# Side-chain replacements in an antibody Fv against the YcgL domain protein Tgr7_3126

The surface covered by this antibody Fv combined a partly hydrophobic helix, nonpolar strand residues and neighbouring loops, one of them positively charged. It belonged to Tgr7_3126, a YcgL domain-containing protein from Gammaproteobacteria. All structures and effects here are a model's predictions, plausible but never checked by experiment.

Target sequence: MQVYVYKSRRKPDTYIYLARKDDFEVIPAPLKQVFGTPEFTLEFELTPERTLAQEDPESVLASLRERGFHLQMPPQNERPL

Starting Fv: VH: QVQLVQSGAEVKKPGASVKVSCKAFGYSVTESLMHWVRQAPGQGLEWVGWILPAVGITNYAQKFQGRVTMTRDTSISTAYMELSRLRSDDTAVYYCARPGMEHLALDIWGQGTMVTVSS VL: DIQMTQSPSSVSASVGDRVTIACRASESIGDDLNWYQQRPGKAPQLLIYAADKLHSGVPSRFSGSGSGTDFTLTINSLQPEDFATYYCQQGYGFSGTFGGGTKLEIK

Backbone model:
């Protein structure tokens, strides 16, 4: 599945993944308010086998299939190196 | 116009759970984030977390991870916070609050729900 | 987690005085700093958002300033109704951490 990644200028280390480039209408209005203006960062092919830095690829794929987007929030201070 | 009305006071024993409700009037709960903030007697405000009621995404303060669950029922425009494995230092007033339309500061607050945990 | 440090923890003042309350963030939060007033037995009320913007209905004797890590709330010409506890809150990340509060007492 091709995914499109957007960075929040307003919230640090916060990203939204979309199943369609620039399809911001799938994002709930209150989330768009918190996220602010999205900045396109990159696109890639996501498969269940793909390693992601902070996310489980199966969870991301499930969110994209169910909602059309996935929200990646900053890791809490409990993650080891 | 816009109002948040919370469930009534609760008295619980240590080890129990409590579930506080927050009903939105004058708007649908799906239109904004819902924050939960608590205040122990004589103490400051402590952020517990938020829920995005439109889709059920949550974010909790690290201190409450594993003990707090935030849910909602969009059909009755109501948010919930459940705190489990209660201890005496969970005694507090629990507030729900939402951000404003043009900013993210918490401008609408519920009246608060006193939760007392005593042995 | 972003830590918020408020000072002083309490202040005694008289009606008509000018009071300044400080709030410091453990890392830069831009201008995402909010101020709340809480009277005894009441829910908090928003005073200032985005460091320096007055919430609707808040008297102009309240003002906020600062950006980055250092913020202040100033109350000019204190009124009897201003004796309350004041909290700062960061809105930068997806969390909403509060400062420890400043109790403003009548002298």
């Amino acid at each position: 599945m091709q995914v499109y990644v957007y960075k929040s200028r307003r919230k640090p280390d916060t990203y939204i993944y979309l199943a369609r480039k620039d399809d911001f209408e799938v994002i709930p209005a209150p989330l768009k308010q918190v996220f602010g203006t999205p900045e396109f960062t990159l696109e890639f092919e996501l498969t269940p086998e793909r390693t992601l830095a902070q996310e489980d690829p199966e969870s991301v794929l499930a969110s994209l299939r169910e909602r059309g987007f996935h929200l990646q929030m900053p890791p809490q201070n409990e993650r080891p190196l | 116009q816009v109002q948040l009305v919370q469930s009534g006071a609760e008295v619980k024993k240590p080890g129990a759970s409590v579930k506080v409700s927050c009903k939105a009037f004058g708007y649908s709960v799906t239109e904004s984030l819902m924050h939960w903030v608590r205040q122990a007697p004589g103490q400051g405000l402590e952020w517990v977390g938020w829920i995005l009621p439109a889709v059920g995404i949550t974010n909790y303060a690290q201190k409450f991870q594993g003990r707090v669950t935030m849910t909602r029922d969009t059909s009755i425009s109501t948010a919930y916070m459940e705190l489990s494995r209660l201890r005496s230092d969970d005694t507090a007033v629990y507030y729900c609050a939402r951000p404003g339309m043009e900013h993210l500061a918490l401008d609408i607050w519920g009246q608060g729900t006193m939760v007392t945990v005593s042995s | 987690d972003i830590q918020m440090t408020q000072s002083p923890s309490s202040v005694s003042a008289s009606v008509g005085d000018r009071v300044t309350i400080a709030c410091r963030a453990s890392e830069s939060i831009g201008d995402d700093l909010n101020w709340y007033q809480q009277r005894p037995g009441k829910a908090p009320q928003l005073l200032i958002y985005a460091a320096d913007k007055l919430h609707s209905g808040v008297p102009s004797r309240f003002s906020g300033s600062g950006s980055g890590t250092d913020f202040t709330l100033t109350i000019n010409s204190l009124q009897p109704e201003d004796f309350a506890t004041y909290y700062c809150q960061q809105g930068y990340g997806f969390s909403g951490t509060f400062g420890g509060g400043t109790k403003l007492e009548i002298k």

Binder residues carry H: (heavy) or L: (light) and are numbered sequentially along each chain, while target residues have no prefix. Each candidate was compared with the parent, meaning the best design at that point.

## Candidate 1: H:E102L

In CDR-H3, leucine replaced a glutamate that only grazed Q33. Predicted affinity was about the same, and the parent stayed. Leucine was equally peripheral, which probably explains why removing the charge mattered little.

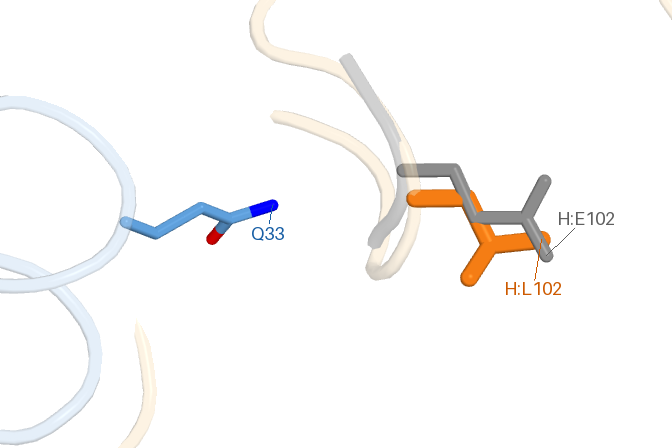
H:E102L beside Q33, with the old side chain gray, the new one orange and the target blue. The close-ups each come from a single predicted structure, whose polar contacts are dashed; the text counts only contacts that most of the models share.

## Candidate 2: L:F94W

Tryptophan replaced the CDR-L3 phenylalanine nestled among K11, T14, V34, L71 and M73. The result was a large predicted gain, and this candidate became the parent.

Tryptophan kept those neighbours, reached P74 and hydrogen-bonded to T14. Its larger ring system, which carries an NH donor, probably suited a mostly nonpolar site with a polar edge. Elsewhere, H:V55 met P28 and the H:Y60 backbone bonded to Q76, while the salt bridge from L:D32 to R10 disappeared.

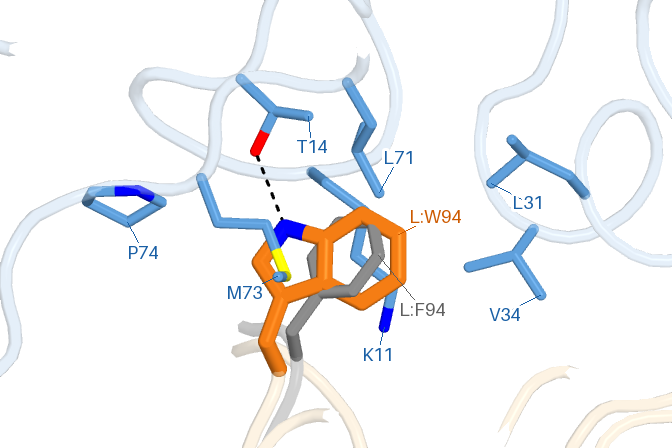
L:F94W among target residues K11, T14, L31, V34, L71, M73 and P74.

## Candidate 3: H:N59V

The CDR-H2 asparagine resting against M73 became valine. A large predicted loss followed, so asparagine stayed. Valine still touched M73, but H:W50 lost M73, H:V55 lost P28 and H:I57 lost R67. Branching close to the backbone may have disturbed the fit of the whole loop, outweighing any benefit from added hydrophobicity.

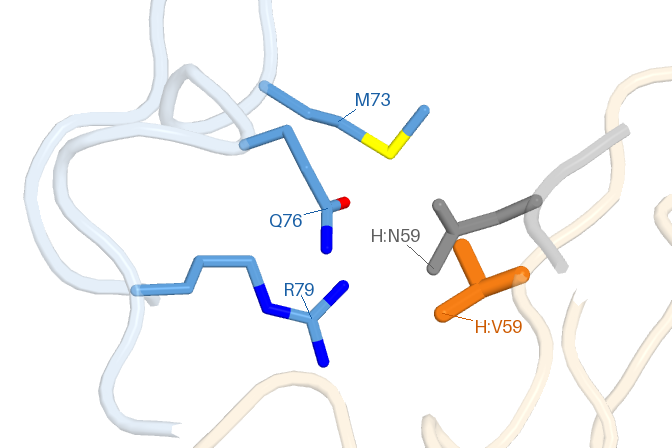
H:N59V with target residues M73, Q76 and R79.

## Candidate 4: L:Y92A

Alanine replaced a CDR-L3 tyrosine that lay against P12 and hydrogen-bonded through its backbone to K11. This was expected to reduce affinity and was not kept. Alanine merely brushed R10, K11 and P12, and the hydrogen bond was gone. Aromatic rings pair well with proline, and that pairing may have held the backbone in position.

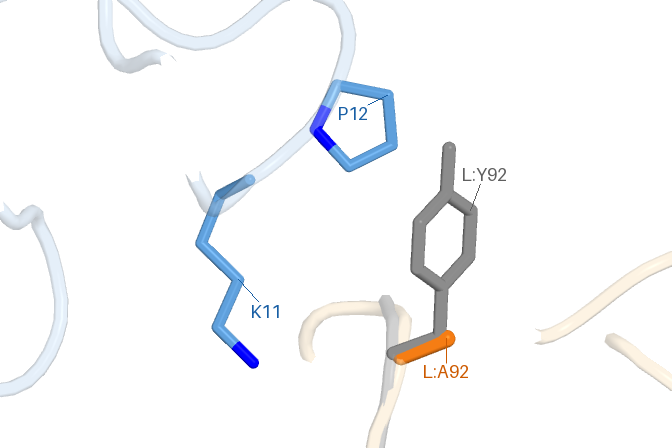
L:Y92A beside target residues K11 and P12.

## Candidate 5: H:V55I

In CDR-H2, the valine contacting P28, R67 and F69 was enlarged to isoleucine. The model predicted a loss, leaving the parent in place. Isoleucine retained R67 and F69 but lost P28, and H:I57 came away from R67 and F69. The extra carbon probably crowded a patch that valine already filled.

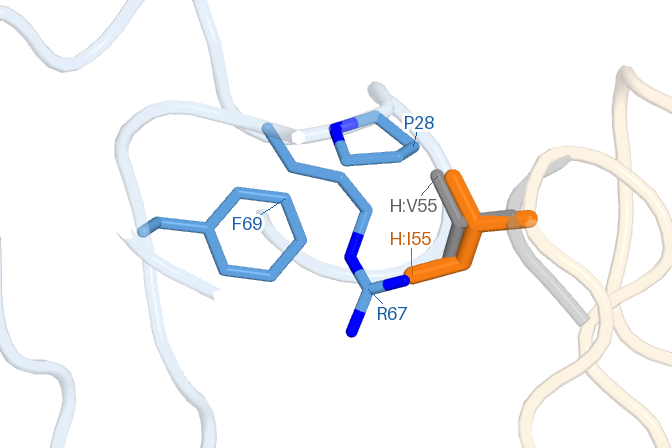
H:V55I with target residues P28, R67 and F69.

## Candidate 6: L:G93T

Threonine took the place of a CDR-L3 glycine whose backbone hydrogen-bonded to K11. The replacement was expected to enhance affinity and was carried forward. The same bond persisted with nothing added, so the contacts did not explain the gain. Threonine allows fewer backbone conformations than glycine and may have steadied the loop.

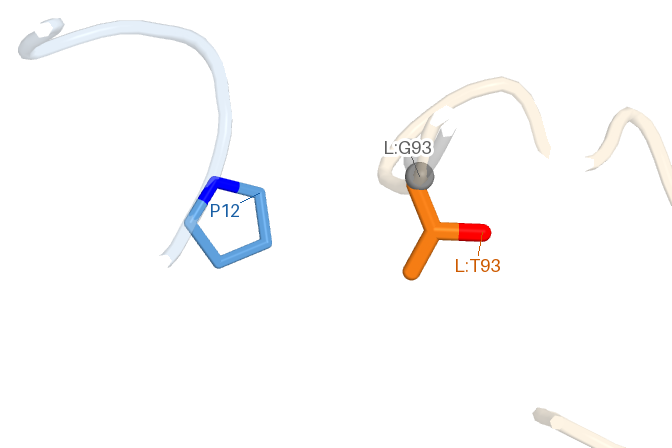
L:G93T near target residue P12.

## Candidate 7: H:L52F

The CDR-H2 leucine lying against helix residues P30 and L31 became phenylalanine. This brought a predicted loss, and leucine was retained. The ring touched the same residues, leaving no obvious cause. A flat, rigid side chain may simply have fitted this spot less comfortably.

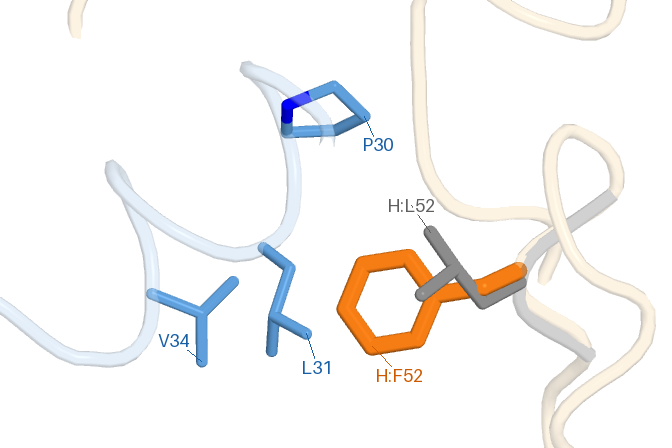
H:L52F with target residues P30, L31 and V34.

## Candidate 8: H:T58D

Aspartate replaced a CDR-H2 threonine in marginal contact with M73. Expected affinity hardly moved, and the parent stood. Aspartate stayed at the fringe of M73, where a charge was apparently tolerable, although the backbone bond from H:Y60 to Q76 was lost.

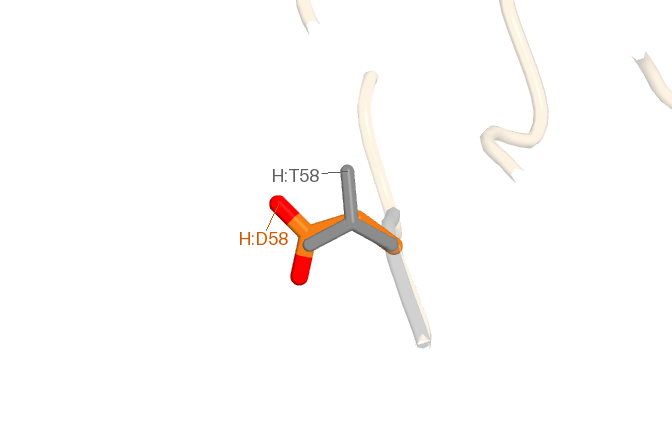
H:T58D, with no target residue near enough to draw.

## Candidate 9: H:M101E

In CDR-H3, a methionine whose backbone hydrogen-bonded to Q33 became glutamate. The prediction was essentially neutral, so methionine stayed. Glutamate made the same bond, suggesting that the main chain mattered more here than the side chain.

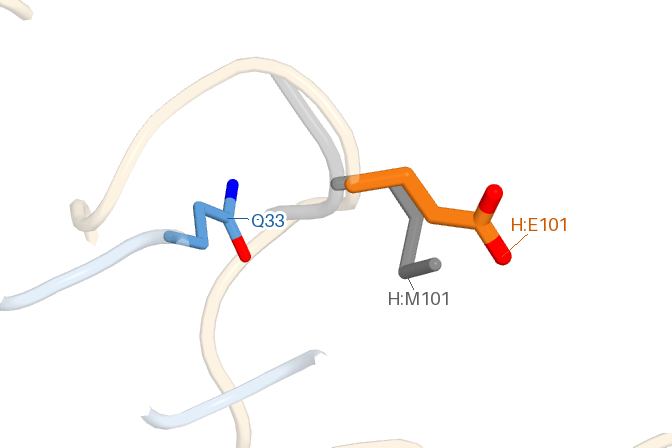
H:M101E beside target residue Q33.

## Candidate 10: H:G100A

A CDR-H3 glycine that skimmed Q33 became alanine. Neither a gain nor a loss was predicted, and the replacement was set aside. Alanine had no lasting target contact, and H:L104 lost its packing against Q33, apparently at little cost.

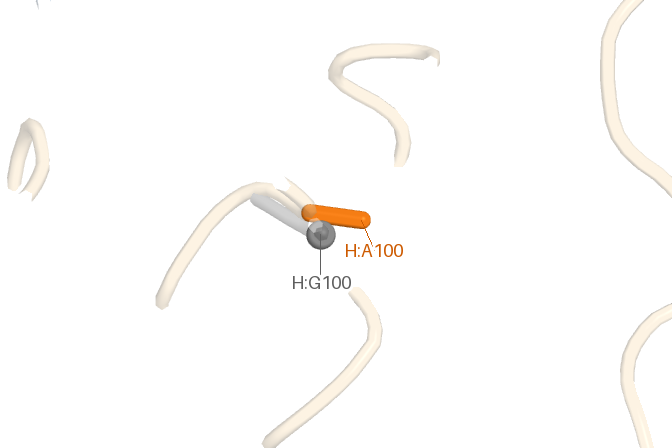
H:G100A, with no target residue within drawing range.

## Candidate 11: H:L33F

Phenylalanine replaced a CDR-H1 leucine that, in the parent, only lightly touched P30 and V34. A predicted gain made this the new parent. The ring settled against P30, L31 and V34, probably filling space over the hydrophobic helix face. That offered a contrast with H:L52F, where leucine was already well packed against the same helix and had perhaps left no gap to fill.

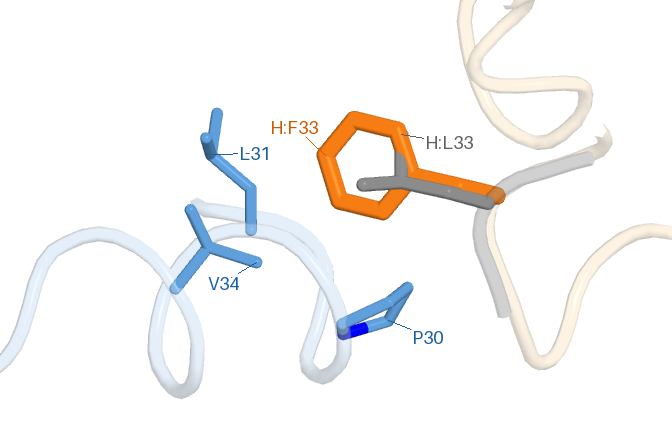
H:L33F with target residues P30, L31 and V34.

## Candidate 12: H:T30M

The CDR-H1 threonine at the edge of P30 was exchanged for methionine. Modelled affinity stayed roughly level, and threonine was kept. Despite its length, methionine still only grazed P30, suggesting that it added little buried surface. A hydrogen bond appeared between H:Q62 and N77 without evident benefit.

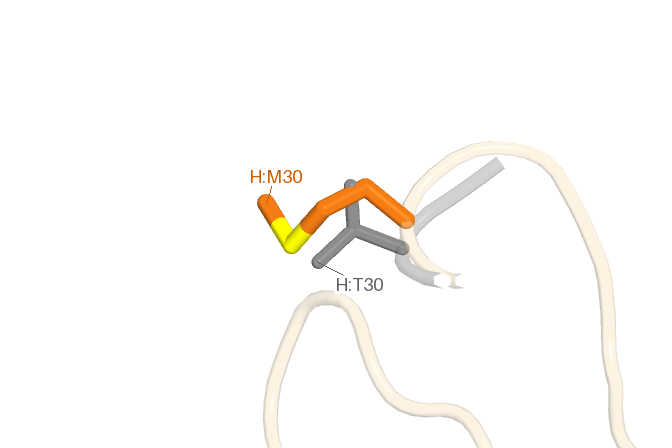
H:T30M, with no target residue close enough to show.

## Candidate 13: H:G100A

Alanine again replaced the CDR-H3 glycine bordering Q33, now in a parent carrying H:L33F. Predicted affinity was largely unchanged, so glycine remained. The added methyl group again found no steady partner on the target.

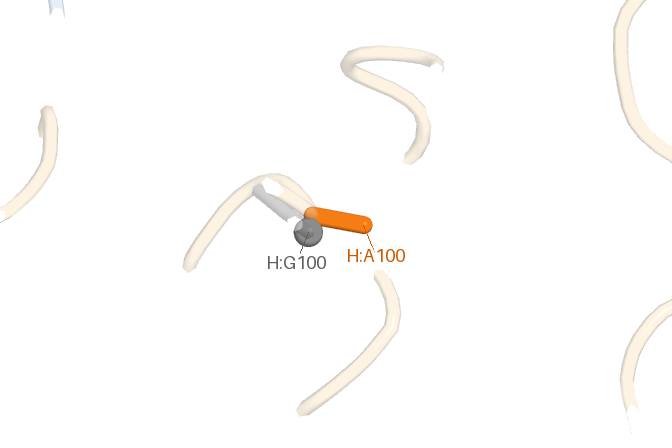
H:G100A, with the target too distant to appear.

## Candidate 14: L:G91I

In CDR-L3, isoleucine replaced a glycine that bonded to K11 through its backbone. The candidate was predicted to bind about as well as the parent and was not adopted. The K11 hydrogen bond survived, and the H:E102 backbone gained one to Q33. The position seemed to accept bulk without profiting from it.

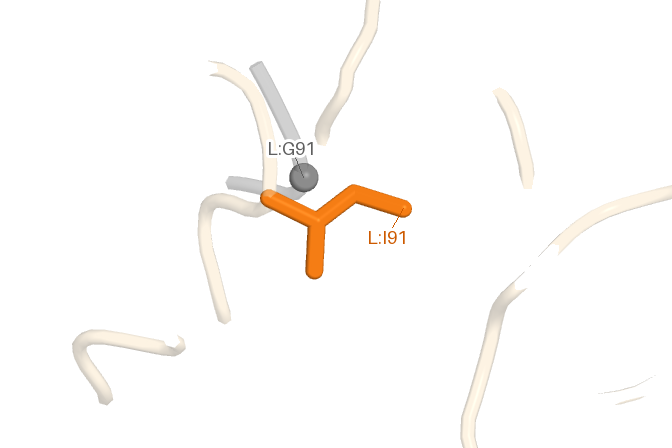
H:Fv light-chain replacement L:G91I, with no target residue near enough to include.

## Candidate 15: H:G100Q

Glutamine replaced the CDR-H3 glycine that lightly touched Q33. No appreciable change in affinity was expected, and the parent was retained. Glutamine made no persistent target contact, while L:W94 lost touch with L71. As with alanine, a side chain here apparently had little to engage.

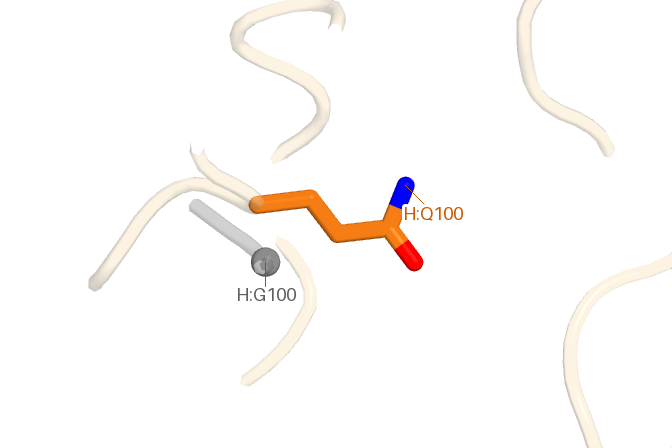
H:G100Q, with no target residue in drawing range.

## The overall best design

The best design was candidate 11, which combined L:F94W, L:G93T and H:L33F. It showed a large predicted gain over the start, and its interface was modelled with confidence.

Final Fv: VH: QVQLVQSGAEVKKPGASVKVSCKAFGYSVTESFMHWVRQAPGQGLEWVGWILPAVGITNYAQKFQGRVTMTRDTSISTAYMELSRLRSDDTAVYYCARPGMEHLALDIWGQGTMVTVSS VL: DIQMTQSPSSVSASVGDRVTIACRASESIGDDLNWYQQRPGKAPQLLIYAADKLHSGVPSRFSGSGSGTDFTLTINSLQPEDFATYYCQQGYTWSGTFGGGTKLEIK

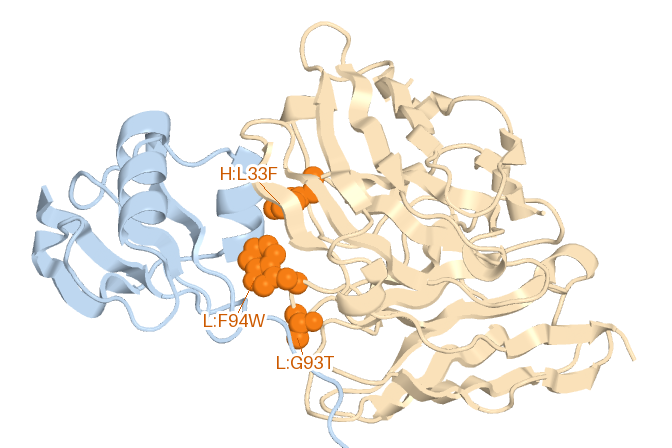
The whole final complex, with the target pale blue, the binder pale orange and the side chains of H:L33F, L:G93T and L:F94W as orange spheres.

## What this target wants from a binder

The predictions favored aromatic side chains where nonpolar surface seemed to leave room for them. L:W94 spanned K11, V34, L71 and M73 while hydrogen-bonding to T14, and H:F33 covered P30, L31 and V34. Along the basic loop, they favored backbone bonds to K11 from L:G91, L:Y92 and L:T93, with tyrosine against P12 and threonine preferred over glycine at L:93.

In CDR-H2, the preferred side chains were more modest: leucine at H:52 against the helix, valine at H:55 beside P28, R67 and F69, and asparagine at H:59 next to M73. H:W50, H:I57 and H:L104 supplied further packing, though they were never varied.

The changes to avoid, by these predictions, were added bulk at H:52 or H:55, valine at H:59 and removal of the ring at L:92. Replacements at H:30, H:58, H:100 to H:102 and L:91, where contact was marginal or ran through the backbone, made little computed difference.